Mutating a minibinder against a PIN-like protein from Mobiluncus mulieris

A loop phenylalanine stood out in a site otherwise rich in lysine and arginine. It belonged to the target, a DUF5615 family PIN-like protein from Mobiluncus mulieris, which was paired with a helical minibinder of 71 residues. All structures and effects on binding described here were computed predictions, not laboratory measurements.

Target sequence: MPKARFFIDRCLESPSLIKGLREAGLDVVTMRDVFGDRGEQVTDLEWLRYCGQHNLIALTKDSRISRNQVEREAVIANKVRYVRTTAAGLRIDMIQDRILQHRKKLENLINQAGPTFHKIDGFGFTNETLKMLKKSQHPSNQ

Starting binder sequence: DNEEYKIEVRKNRKRIKRIIRLFAKGGEKRLVRKARKLLKRLDREGEDEEVADEVTDSLWLAYMEFKRLNQ

Co-folded model of the target and the binder:
Amino acid sequence: MPKARFFIDRCLESPSLIKGLREAGLDVVTMRDVFGDRGEQVTDLEWLRYCGQHNLIALTKDSRISRNQVEREAVIANKVRYVRTTAAGLRIDMIQDRILQHRKKLENLINQAGPTFHKIDGFGFTNETLKMLKKSQHPSNQ
Amino acid sequence: DNEEYKIEVRKNRKRIKRIIRLFAKGGEKRLVRKARKLLKRLDREGEDEEVADEVTDSLWLAYMEFKRLNQ
Repeated sequence: MPKARFFIDRCLESPSLIKGLREAGLDVVTMRDVFGDRGEQVTDLEWLRYCGQHNLIALTKDSRISRNQVEREAVIANKVRYVRTTAAGLRIDMIQDRILQHRKKLENLINQAGPTFHKIDGFGFTNETLKMLKKSQHPSNQ
Repeated sequence: DNEEYKIEVRKNRKRIKRIIRLFAKGGEKRLVRKARKLLKRLDREGEDEEVADEVTDSLWLAYMEFKRLNQ
């Protein structure tokens, strides 16, 4: 059985958050760990493909996936296990607490076939997979 | 069709109303006003998922402030 490994997107790549997640025992890799100094130039397609190729669970702060069809399609095409946390205006310790509160559910995602879409907010851990697949079939008219 | 957003908005409305009652019971008038503004924004713009997420996070912050003030 593969161990769950998490890819931390650039917007969550705070040194204190990464340290806190690793100290709690999560196996995390970051944009900088994988792509080095080129990480600022890496597109959503590139790191999502990497996540699919390496069986990494994507963890990001991007709250706009409903409007980002390119990102949705990349998650689907690469069969990524995708998790977003809503985090606008939150302190880093609150973001860490939210992630760790759902650690068991997050780690268990490795036992599910991708693509999956999940949302963490202050009030829960929500499976958004069907909603996002439906949005991909009926793209925005804007 | 917007049926999923309508379900989400109804859940968010119920949550905000419950939290308003909690804030009022705790005597936190400023947090009541804040939560009422979030409810109005949800009612006006809650079909926009970005707005719904912003309302949810703002409500959570107010809830965390309430817990801190009342411990």

The binder met that phenylalanine, Phe123, with helices 1 and 3. Binder Trp60 lay against it and also touched target Leu90, Arg98 and Gly122. Each variant was made from and compared with the reference, meaning the best design so far, initially the starting binder.

Glu50Ala changed a helix 3 glutamate that touched target Arg64 and formed a salt bridge with Arg67. Neither variant nor reference was predicted to be the better binder, so the reference stayed. Alanine kept only the Arg64 contact. New salt bridges from binder Glu4 and Glu49 to target Lys134 and Arg84, respectively, may have offset the loss.

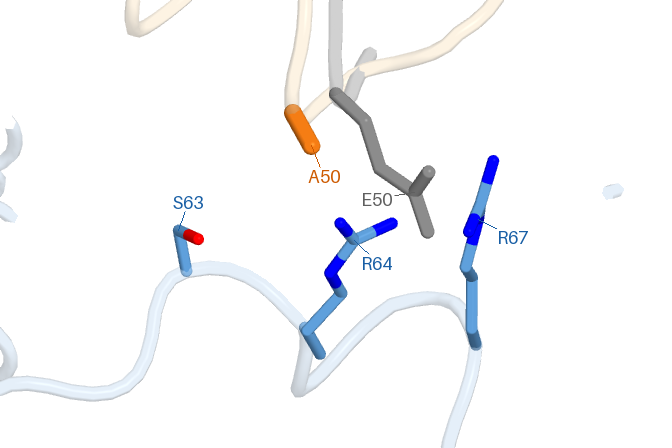
Glu50Ala, with the old side chain in gray, the new one in orange, and target Ser63, Arg64 and Arg67 in blue. Each close-up shows one of several predicted models, with close polar atoms joined by dashes; the text counts only contacts that most of the models share.

Asp57Trp replaced a helix 3 aspartate that hydrogen-bonded to target Thr86 and the Ala87 backbone and paired with Arg98. It left a far weaker predicted binder and was dropped. No reliable pose emerged, but a bulky, neutral ring presumably could not reproduce those polar bonds.

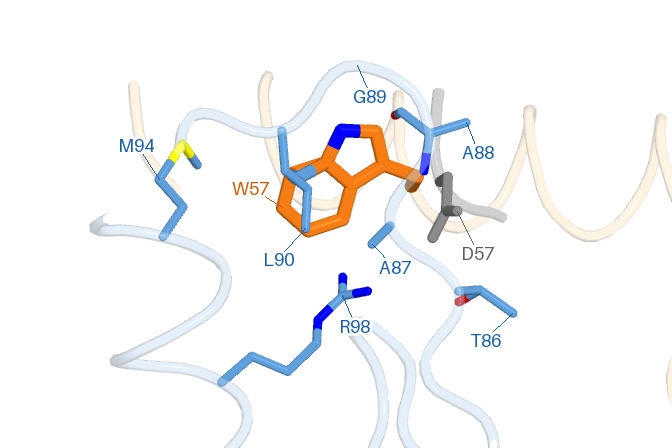
Asp57Trp beside target Thr86, Ala87, Leu90 and Arg98.

Asp53Asn/Leu61Glu altered two helix 3 residues. The aspartate formed salt bridges with target Arg84 and Lys119, and the leucine rested on target Leu90 and Met94. With both mutations, binding was expected to be severely compromised, and neither was kept. The pose was uncertain. Removing charge from a basic patch and adding it to a nonpolar one were both plausible causes.

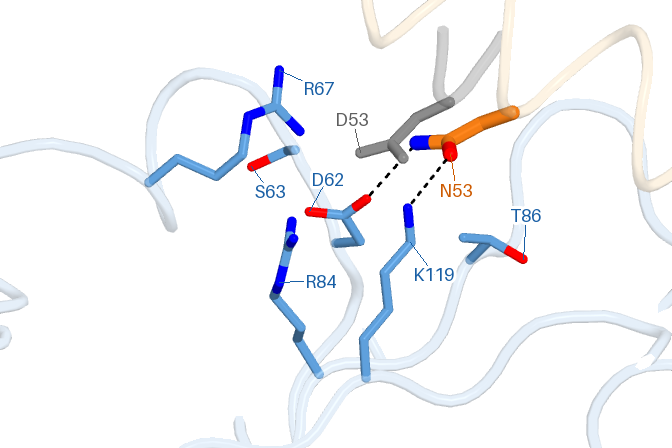
Asp53Asn near target Arg84, Thr86 and Lys119.

Asp57Ile again replaced the aspartate bonded to target Thr86, Ala87 and Arg98. The binder was modelled to grip far worse, and the reference stood. The variant could not be placed with confidence. Since isoleucine is much smaller than tryptophan, the missing carboxylate seemed a better explanation for both results than bulk alone.

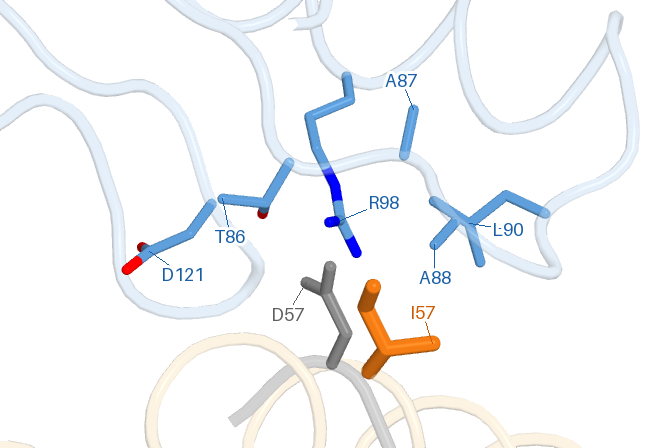
Asp57Ile with target Thr86, Ala87 and Arg98.

Arg15His/Leu61Phe changed a helix 1 arginine lying against target Phe123, along with the leucine touching target Leu90 and Met94. Of the two designs, the reference was by far the better predicted binder and was retained. No dependable contacts could be read. The new phenyl ring may have crowded the leucine's spot, but the histidine could equally have been responsible.

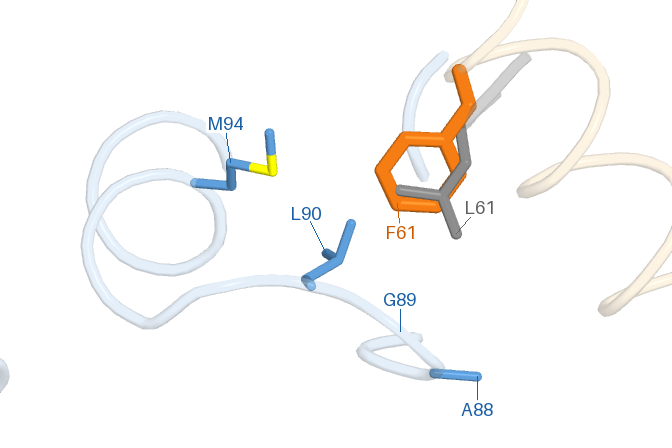
Leu61Phe beside target Ala88, Gly89, Leu90 and Met94.

Glu4Phe replaced a helix 1 glutamate that touched target Lys131. It left a stronger predicted binder, which became the reference. The ring lay against target Leu130, Lys131 and Lys134. Lysine carries its charge at the end of a hydrocarbon stem, so these residues probably offered a useful nonpolar surface despite their net positive charge.

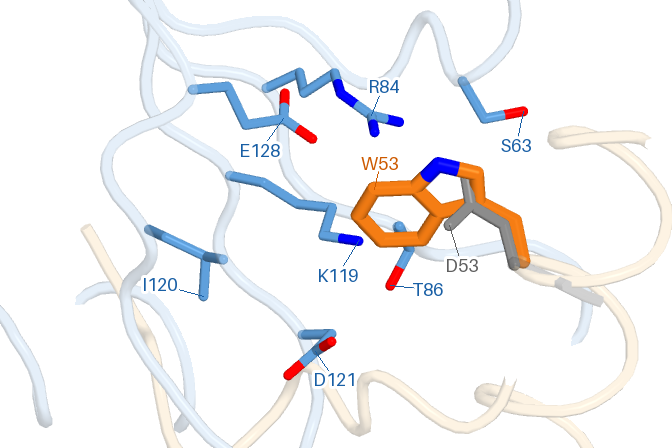
Asp53Trp, laid onto the earlier design's pose, near target Arg84, Thr86, Lys119 and Asp121.

That substitution at position 4 came only after another variant of the starting binder, Asp53Trp, which replaced the aspartate paired with target Arg84 and Lys119. Tryptophan there left a far weaker predicted binder than the start and was discarded. Its pose was unresolved, though loss of the salt bridges was a likely cause. Glu4Phe was therefore the only mutation carried forward at this point.

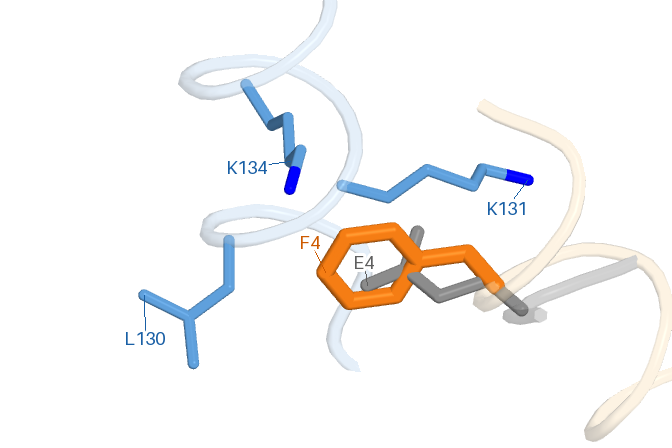
Glu4Phe with target Leu130, Lys131 and Lys134.

Tyr63Leu changed a helix 3 tyrosine that only grazed target Phe123. With this mutation, binding was expected to improve, and it joined Glu4Phe in the reference. Leucine settled against Phe123, and binder Asp57 gained a hydrogen bond to the backbone of target Ala88. The smaller side chain may have let the helix sit more snugly.

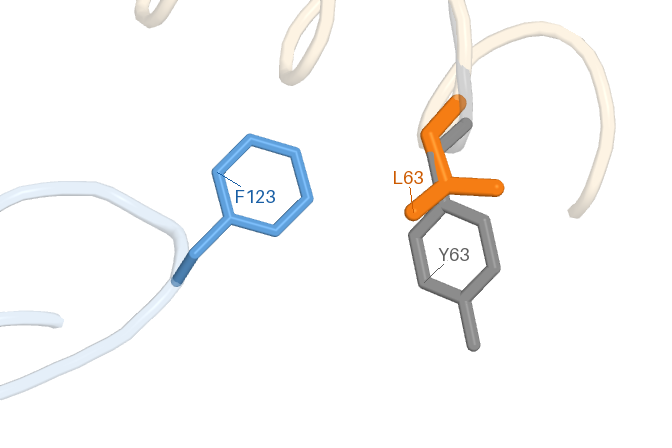
Tyr63Leu beside target Phe123.

Asp53Asn, now made alone, neutralized the aspartate that paired with target Arg84 and Lys119 and touched Thr86. The predicted grip was far worse, so aspartate stayed. Asparagine still touched Thr86 and hydrogen-bonded to target Asp62 and Lys119, but the salt bridges at this position were gone, and binder Glu49 shifted partners. Because the two side chains are nearly the same size, this pointed to a need for negative charge.

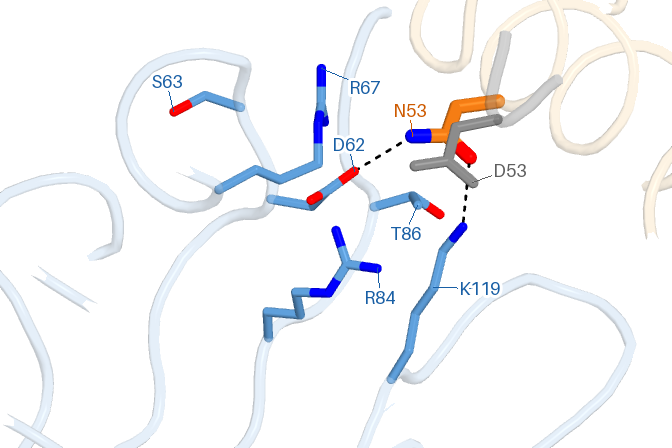
Asp53Asn among target Asp62, Arg84, Thr86 and Lys119.

Glu8Pro/Glu54Asp replaced a helix 1 glutamate that paired with target Lys131, close to the like charge of target Glu128, and shortened a helix 3 glutamate that brushed target Ala88. Of the two designs, the reference was computed to bind far better and remained in place. Proline made no lasting target contact, while the aspartate still brushed Ala88. Binder Tyr5 reached Lys131, but binder Phe4 lost target Lys134 and binder Asp57 lost its Ala88 bond. Proline may have distorted the helix, although its effect was not isolated.

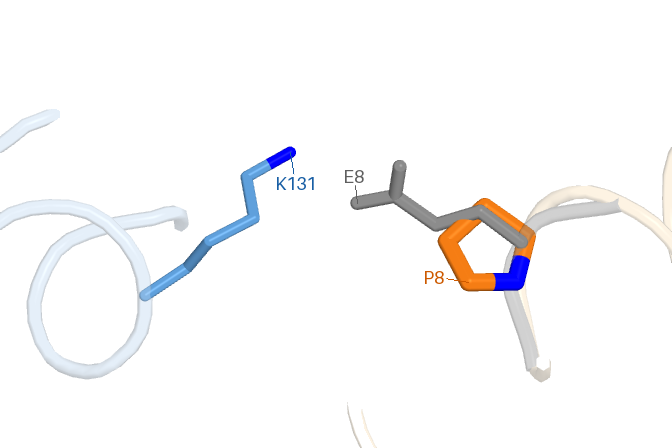
Glu8Pro near target Lys131.

Val9Ala/Glu49Asp trimmed a helix 1 valine with no regular target contact and a helix 3 glutamate that hydrogen-bonded to target Ser66 and paired with Lys131 and Lys135. The pair left a stronger predicted binder, and both were carried forward. Aspartate preserved those bonds and also nestled against Ser66, while alanine stayed off the target. The shorter acid may have fitted more closely, but neither mutation could be credited separately.

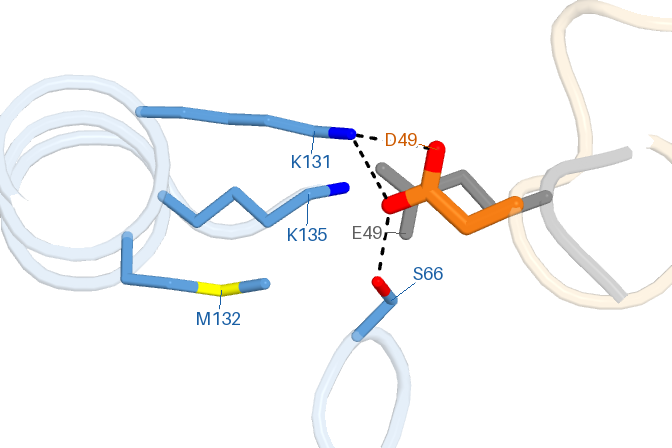
Glu49Asp with target Ser66, Lys131 and Lys135.

Ile19Leu/Asp57Leu changed a helix 1 contact with target Phe123 and the aspartate bonded to target Thr86, Ala87, Ala88 and Arg98. Binding was expected to suffer, and the pair was set aside. Binder Leu19 still touched Phe123, whereas Leu57 traded the polar bonds for contact with target Ala88 and Leu90. Binder Leu61 and Leu63 also lost touch with Leu90 and Phe123, respectively. Given the earlier mutations at position 57, the lost carboxylate was the likelier cause.

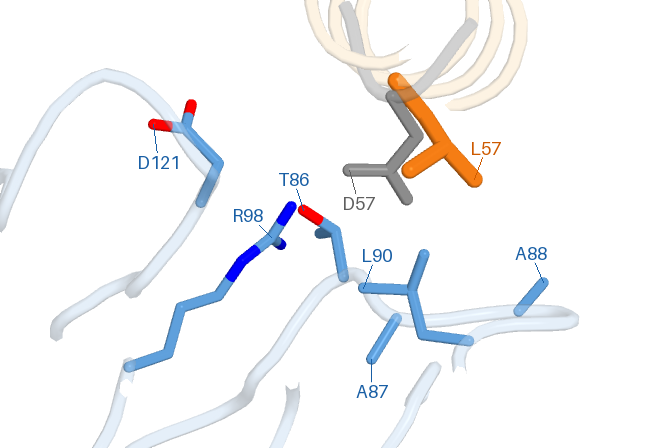
Asp57Leu among target Thr86, Ala88, Leu90 and Arg98.

Met64Glu put an acid at a helix 3 position that had no persistent target contact. The binder was modelled to grip about the same, and methionine was kept. Glutamate found no partner either, suggesting that extra negative charge alone offered little. Binder Asp49 lost its salt bridge to target Lys135 without evident cost.

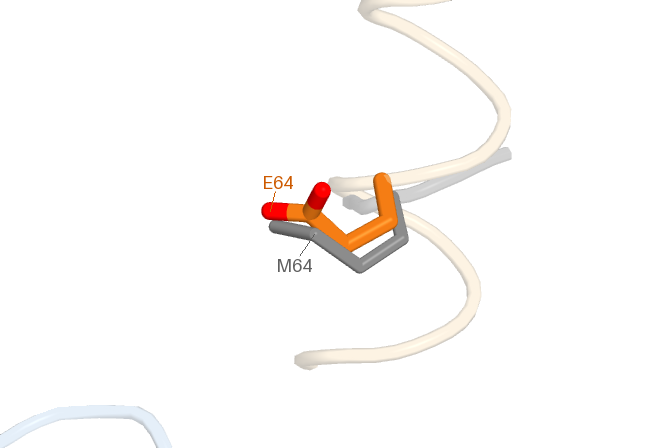
Met64Glu, with no target residue near enough to draw.

Val55Ile/Met64Glu combined that mutation with another in helix 3, where the valine likewise did not engage the target. Neither design emerged as the better predicted binder, so the reference held. Both new side chains remained out of regular contact, which probably explained the tie.

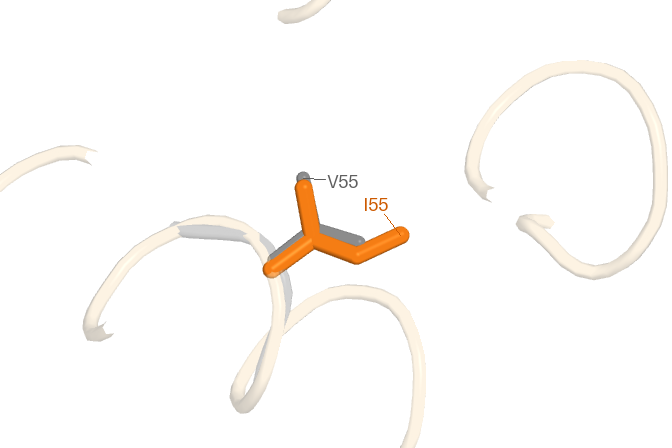
Val55Ile, with no target residue within drawing range.

Asp53Phe/Leu59Ala replaced the aspartate paired with target Arg84 and Lys119 and a helix 3 leucine resting on target Phe123. It left a weaker predicted binder and was not adopted. The new ring touched target Ser63, Arg84, Thr86, Ala87, Lys119 and Asp121, while alanine no longer reached Phe123. Binder Asp49 exchanged target Lys135 for Arg84 and came close to the acidic Glu128. Broad packing apparently did not repay the lost salt bridges and leucine contact, though the two mutations' shares were unknown.

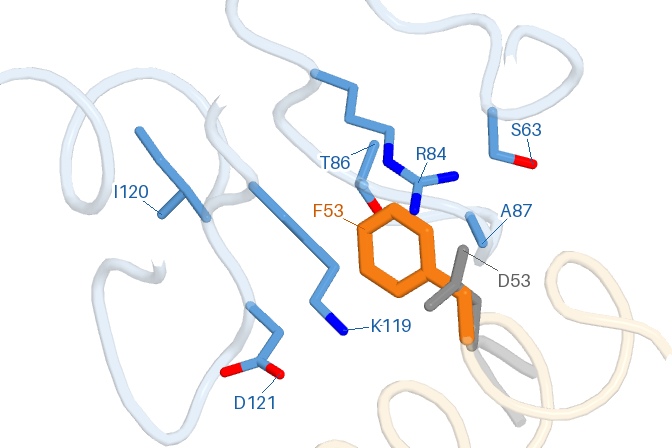
Asp53Phe among target Ser63, Arg84, Thr86, Lys119 and Asp121.

Arg36Lys swapped basic residues in helix 2, at a position without a stable target contact. The predicted grip was about the same, and arginine stayed. Lysine kept the charge and also stood clear of the target, so the interface probably had little to respond to.

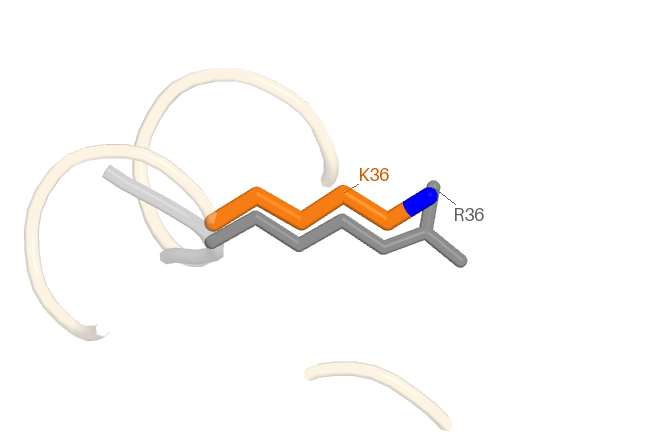
Arg36Lys, with no target residue close enough to show.

The best design overall carried Glu4Phe/Val9Ala/Glu49Asp/Tyr63Leu. It was predicted to bind far better than the starting binder, with a confidently modelled interface.

Final binder sequence: DNEFYKIEARKNRKRIKRIIRLFAKGGEKRLVRKARKLLKRLDREGEDDEVADEVTDSLWLALMEFKRLNQ

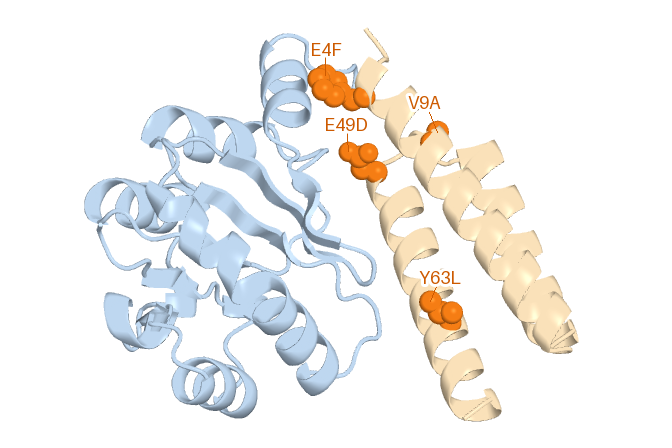
The whole final complex, with the target in pale blue, the binder in pale orange, and side chains that differ from the start as orange spheres.

The predictions favored precisely placed acids on binder helix 3: Asp53 facing target Arg84 and Lys119, and Asp57 facing target Arg98 and the loop from Thr86 to Ala88. Binder Asp49, adopted together with Ala9, met target Ser66, Lys131 and Lys135. Binder Glu8 also paired with Lys131, whereas the salt bridge from binder Glu50 appeared dispensable.

Around these acids, the predictions favored nonpolar packing, with phenylalanine at binder position 4 against target Leu130 and the neighboring lysines, and leucine at position 63 against target Phe123. The best design also kept binder Arg15, Ile19, Thr56, Leu59 and Trp60 around Phe123, with Trp60 and Leu61 covering target Leu90 and Met94, although none of these was tested alone. The predictions argued against removing the charge at binder position 53 or 57 and, less certainly because the mutations came in pairs, against proline in helix 1 or a charged or aromatic residue at position 61. The mutations tried at positions 36, 55 and 64, off the contact surface, brought no predicted gain.